# Mutations in a minibinder against a Rhodovulum DUF1127 protein

The target is a DUF1127 domain-containing protein from Rhodovulum. Its binding site is a mostly helical surface where aliphatic side chains lie among acidic ones.

Target sequence: MTTLTHVAAPNAAFIARLSALAEDIRQAGRRYSIRRQTIRELSALSDRDLKDLGIHRCDIGAIAAEASRNA

Starting binder, 90 residues: SHPRIFLMNILFGYLARAAPRVVKAGLEYGKLPKEKVEELAEKIAEKLEKMEKIMEKAEKSEDEEEIEELWRQFKKLHKEVVDKLKIIAQ

All structures and effects described here come from computation, not experiment. Each round mutates the running best, initially the starting binder, and is compared with it. Mutated positions always belong to the binder.

## 1. Round 1: W71F+Q73E

In helix 3, W71 rests against target L53, while Q73 has no stable target contact. The pair is a predicted loss for binding. Neither new residue holds a contact, so the smaller ring may fall short of L53, although the mutations are not tested separately.

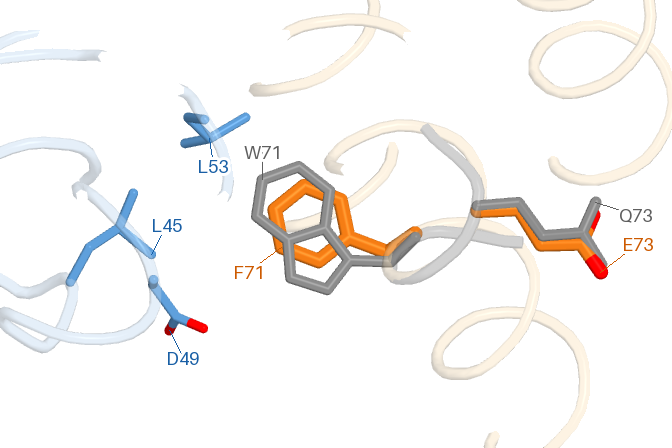
W71F+Q73E near target L45, D49 and L53, with old side chains gray, new ones orange and target residues blue. Dashes in these pictures mark polar contacts in a single prediction; the description keeps to bonds found in a majority of the models.

## 2. Round 2: Y14A

Y14, in helix 1, lies against target I63 and E66. The Y14A variant is expected to be a much weaker binder than the running best. It cannot be placed reliably on the target, probably because a methyl group cannot cover the surface that the ring does.

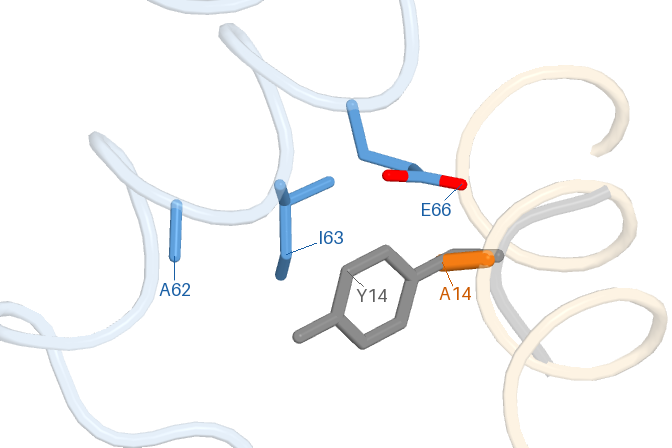
Y14A overlaid on the earlier pose, with target A62, I63 and E66.

## 3. Round 3: K76R

K76, in helix 3, only grazes target D52. The K76R variant is modelled as about as good a binder as the running best and is not carried forward. Arginine keeps the charge and the glancing contact, which likely explains the similarity.

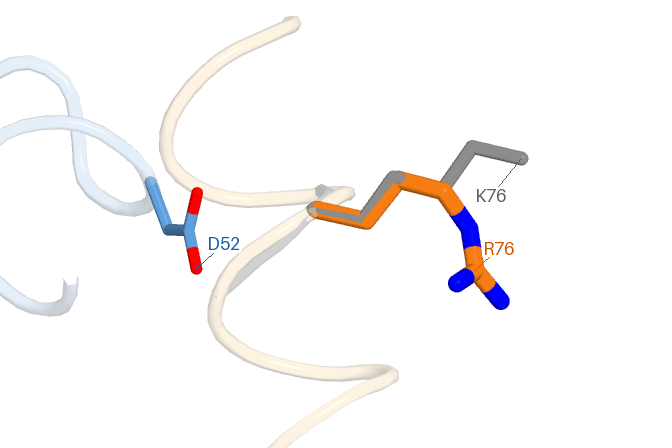
K76R beside target D52.

## 4. Round 4: R17I+K75V

R17, in helix 1, forms a salt bridge with target E66 and touches N70. K75, in helix 3, bridges to target D49 and D52 and leans on L53. The variant shows reduced predicted binding. I17 still touches E66, and V75 touches D52 and L53, but the salt bridges are gone. Binder V82 gains target G54, while binder L11 loses I63. Lost charge pairing is a plausible cause, though neither position can be singled out.

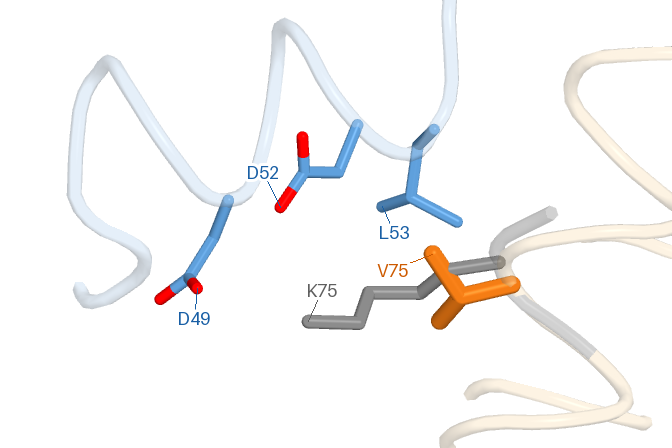
K75V with target D49, D52 and L53.

## 5. Round 5: F6Y

F6, in helix 1, sits against target Q37, T38 and E41. F6Y is a large computed loss for binding. The modelled complex becomes uncertain, perhaps because the added hydroxyl lacks room or a hydrogen-bond partner.

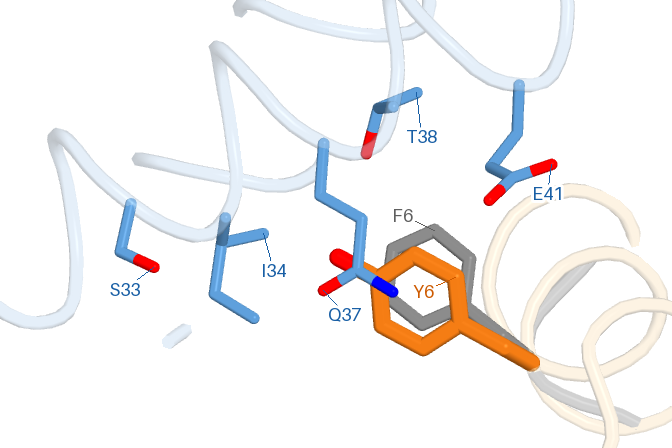
F6Y overlaid on the earlier pose, with target Q37, T38 and E41.

## 6. Round 6: I10F+Y14M

In helix 1, I10 contacts target A67, and Y14 covers I63 and E66. This variant is predicted to be a far weaker binder than the running best. No dependable arrangement emerges. Crowding at position 10, loss of the ring at 14, or both could be responsible.

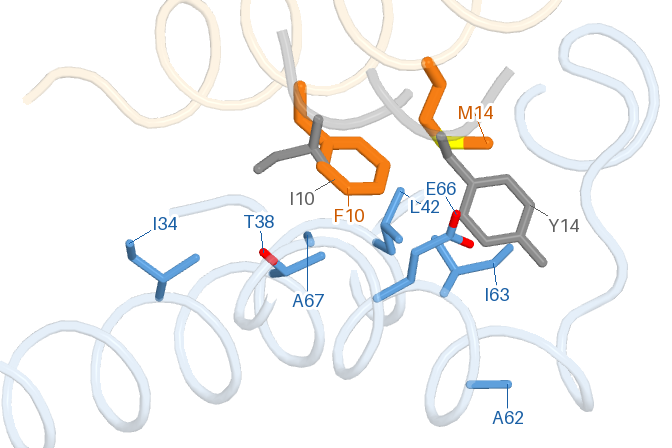
I10F+Y14M with target T38, I63, E66 and A67.

## 7. Round 7: L7N

L7, in helix 1, nestles against target E41, L42 and L45. The L7N variant is modelled as a much worse binder than the running best. Its placement is unresolved, and a polar amide is presumably a poor partner for the target's leucines.

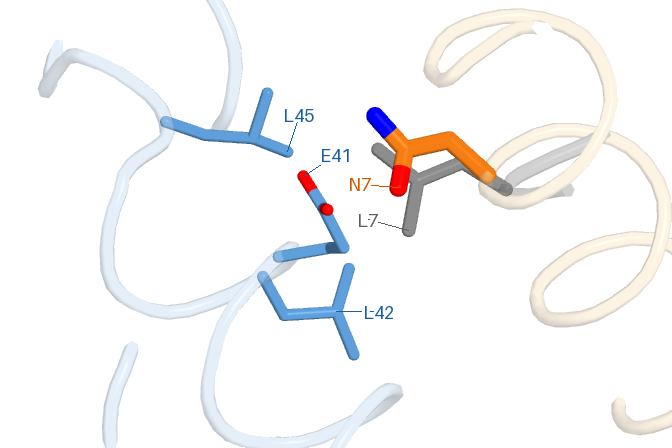
L7N overlaid on the earlier pose, with target E41, L42 and L45.

## 8. Round 8: I10V

I10 makes a nonpolar contact with target A67. The I10V variant shows reduced binding in the prediction. Valine still reaches A67, and binder R17 gains a hydrogen bond to target N70, so the contacts do not explain the decline. Being one carbon smaller, valine may fill the space less well.

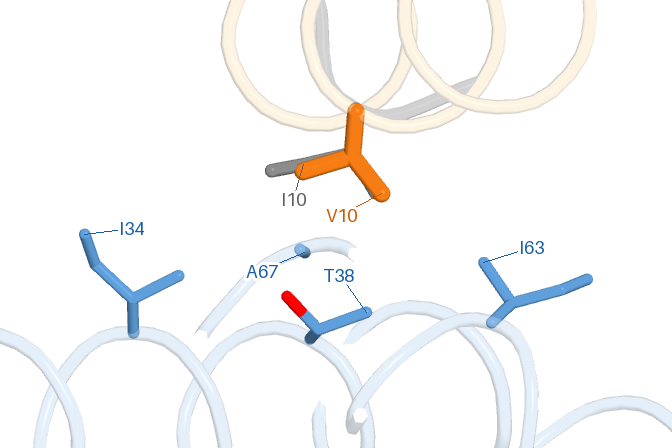
I10V with target I34, T38, I63 and A67.

## 9. Round 9: K79D

K79, in helix 3, lies along target D52, L53 and G54. By computation, K79D is a large loss for binding. The binder has no well-defined position on the target, possibly because the new carboxylate repels D52 and offers little nonpolar surface to L53.

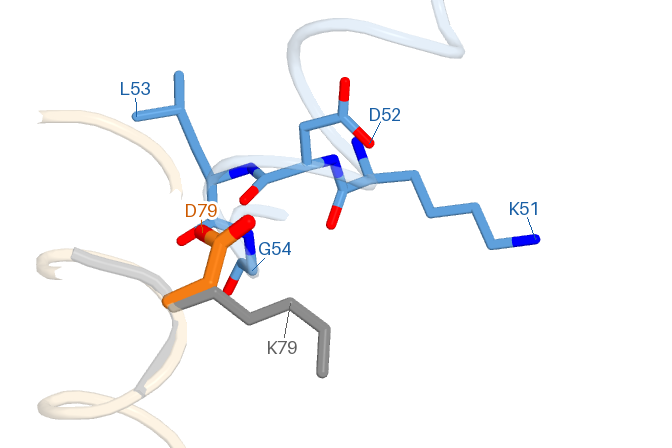
K79D overlaid on the earlier pose, with target D52, L53 and G54.

## 10. Round 10: L7F+K75R

L7 meets target E41, L42 and L45, while K75 pairs with D49 and D52 and touches L53. The double variant is expected to bind far more weakly than the running best. Its docking is unreliable. The charge at 75 is conserved, but both side chains grow, and either could disturb the fit.

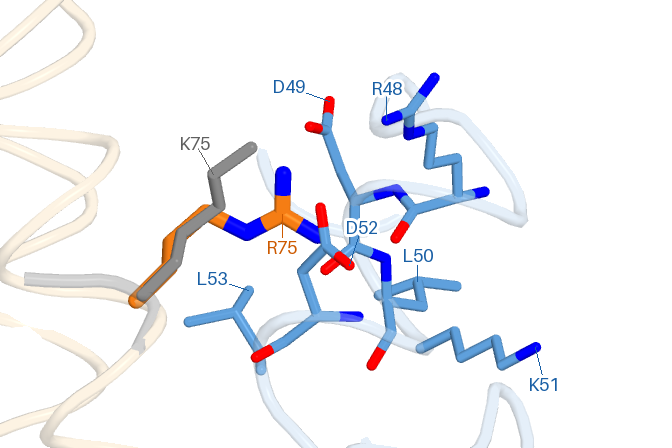
K75R overlaid on the earlier pose, with target D49, D52 and L53.

## 11. Round 11: I10L

I10, with its β-branched side chain, abuts target A67. The I10L variant is a much worse predicted binder than the running best. No trustworthy complex results. Leucine matches isoleucine in size but branches farther out, so shape appears to matter here as well as volume.

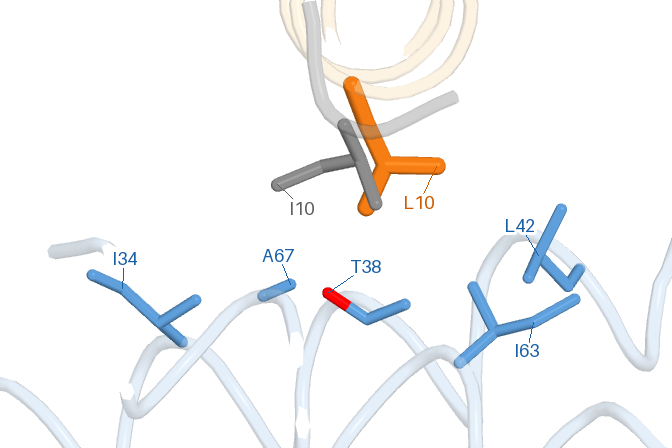
I10L with target T38, L42, I63 and A67.

## 12. Round 12: A25E+K79L

A25, in helix 1, has no lasting target contact, while K79 touches target D52, L53 and G54 without forming a salt bridge. The variant shows improved predicted binding and becomes the running best. L79 keeps D52 and L53 but loses G54, and E25 stays clear of the target. Leucine may suit the nonpolar L53 better than lysine does, but its effect cannot be separated from that of A25E.

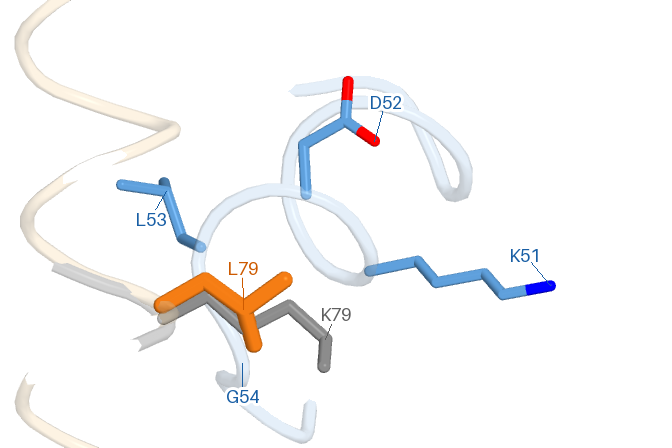
K79L with target D52, L53 and G54.

## 13. Round 13: F6G

The ring of F6 spans target Q37, T38 and E41. On the new background, F6G is a large modelled loss for binding. The binder's placement becomes doubtful. Glycine removes the entire contact surface of the side chain and may also loosen the start of helix 1.

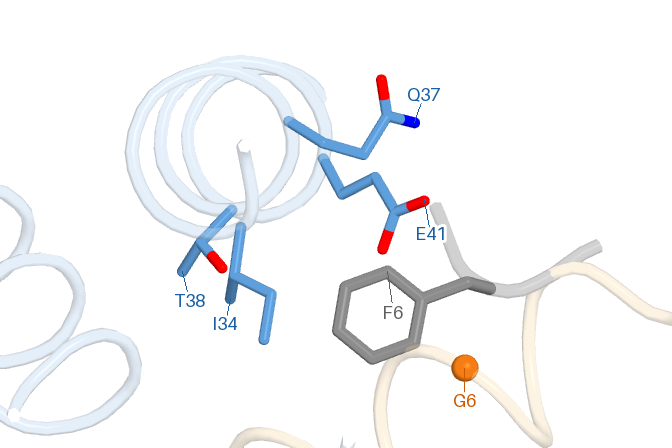
F6G with target I34, Q37, T38 and E41.

## 14. Round 14: L7F

L7 again starts out against target E41, L42 and L45. The L7F variant is computed to be a far weaker binder than the running best. No clear binding mode is found, suggesting that a rigid ring does not fit despite being hydrophobic. L7F could therefore account for round 10, leaving the effect of K75R unknown.

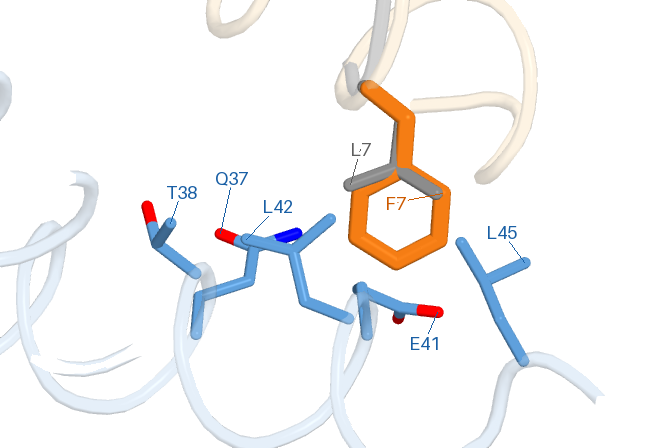
L7F overlaid on the earlier pose, with target E41, L42 and L45.

## 15. Round 15: A16S

A16, in helix 1, makes no persistent contact with the target. The A16S variant is a better predicted binder and becomes the running best, retaining A25E+K79L. Serine makes no steady contact either, so the interface offers no explanation, and any effect is presumably indirect.

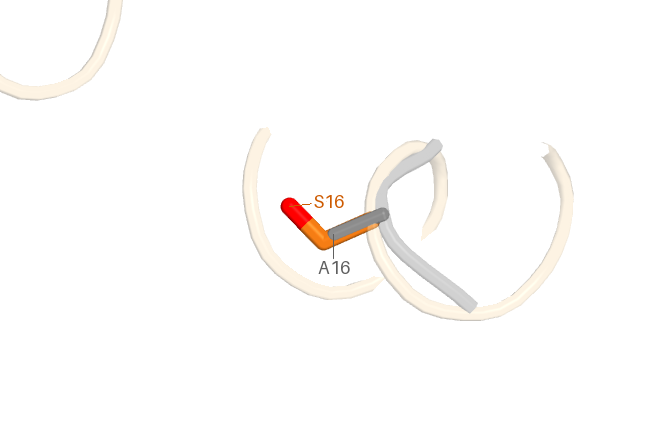
A16S, with no target residue close enough to be drawn.

## 16. Round 16: P3L+F6W

In helix 1, P3 brushes target E41, and F6 lies on Q37, T38 and E41. The variant shows sharply reduced binding in the model. L3 settles against E41, and W6 keeps the partners of F6. However, binder L7 loses target L45, binder L11 loses I55, and binder R17 approaches the like-charged target R69. The added bulk may shift helix 1, though neither mutation is isolated.

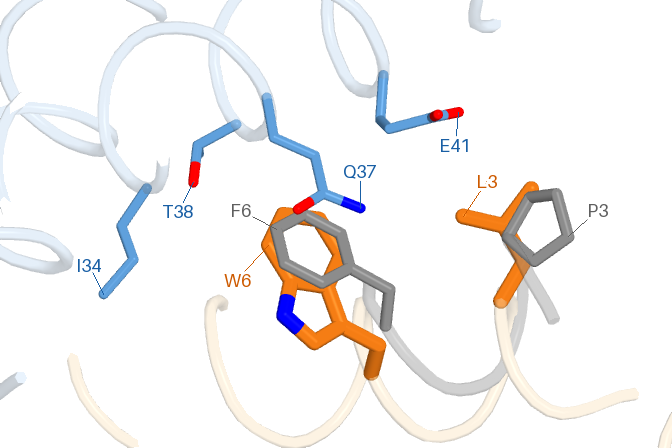
P3L+F6W with target Q37, T38 and E41.

## 17. Round 17: L11F

In the running best, L11 of helix 1 touches target L53 and I55. L11F is predicted to be a large loss for binding. F11 keeps both and adds L42 and L45, while binder I10 gains T38 and binder W71 gains L45. Meanwhile, binder H78 loses I55 and binder L79 loses D52. The ring may unseat helix 3, so that extra contacts accompany a poorer overall fit.

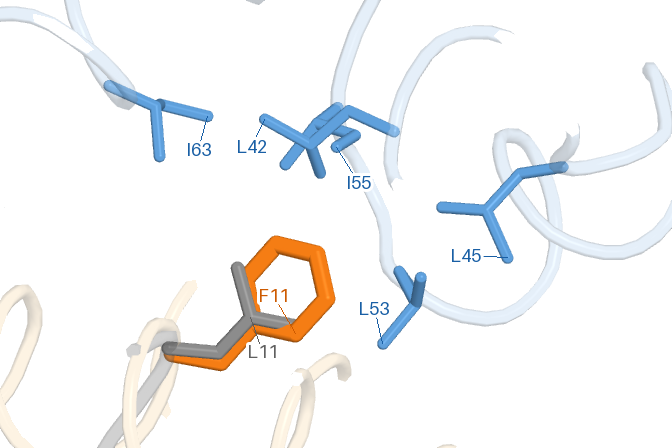
L11F with target L42, L45, L53 and I55.

## 18. Round 18: H78W+L79W

In helix 3, H78 hydrogen-bonds to the backbone of target L53 and touches L53 and I55, while L79 rests on D52 and L53. The variant is expected to be a much weaker binder than the running best. W78 keeps the hydrogen bond and L53 but loses I55, as does binder L11, and W79 only skims D52. The paired indoles may be too bulky to sit closely against this stretch.

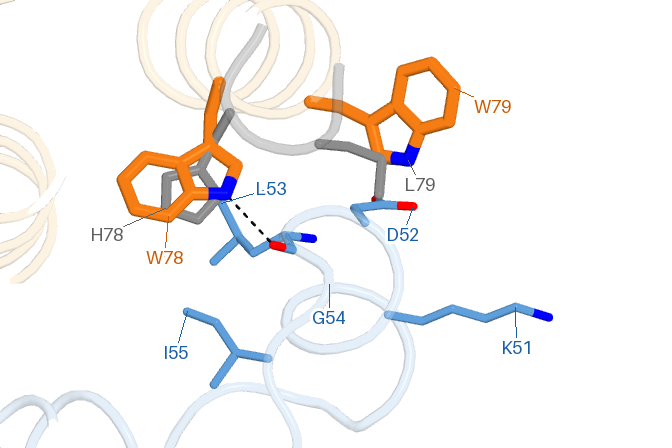
H78W+L79W with target D52, L53, G54 and I55.

## What the target wants from a binder

The best design overall comes from round 15 and carries A16S+A25E+K79L. Its interface is modelled with confidence, and its predicted binding is far better than that of the starting binder.

Final sequence: SHPRIFLMNILFGYLSRAAPRVVKEGLEYGKLPKEKVEELAEKIAEKLEKMEKIMEKAEKSEDEEEIEELWRQFKKLHLEVVDKLKIIAQ

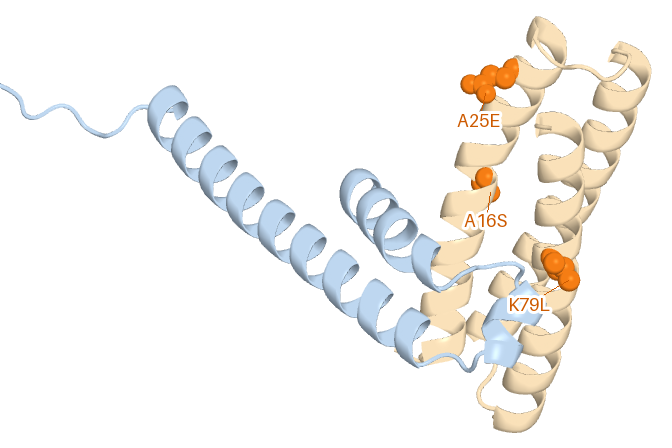
The final complex, with the target pale blue, the binder pale orange and side chains that differ from the start as orange spheres.

On binder helix 1, the predictions favor closely fitted, largely nonpolar side chains: phenylalanine at 6 against target Q37, T38 and E41, leucine at 7 against L42 and L45, isoleucine at 10 against A67, leucine at 11 against L53 and I55, and tyrosine at 14 over I63 and E66.

On binder helix 3, they favor surrounding target L53 with W71, the backbone-bonding H78 and L79. They also favor positive charges facing the target's acids, with binder K75 at D49 and D52 and binder R17 at E66. These preferences rest on paired mutations and are less certain. S16 and E25 belong to the favored design but have no evident interface role.

The predictions argue against shrinking positions 6, 10 or 14, adding polarity at 6 or 7, placing rings at 7 or 11, and putting an acid at 79 beside target D52. Even conservative swaps such as F6Y and I10L fare badly, so matching shape appears to count for more than adding hydrophobic bulk.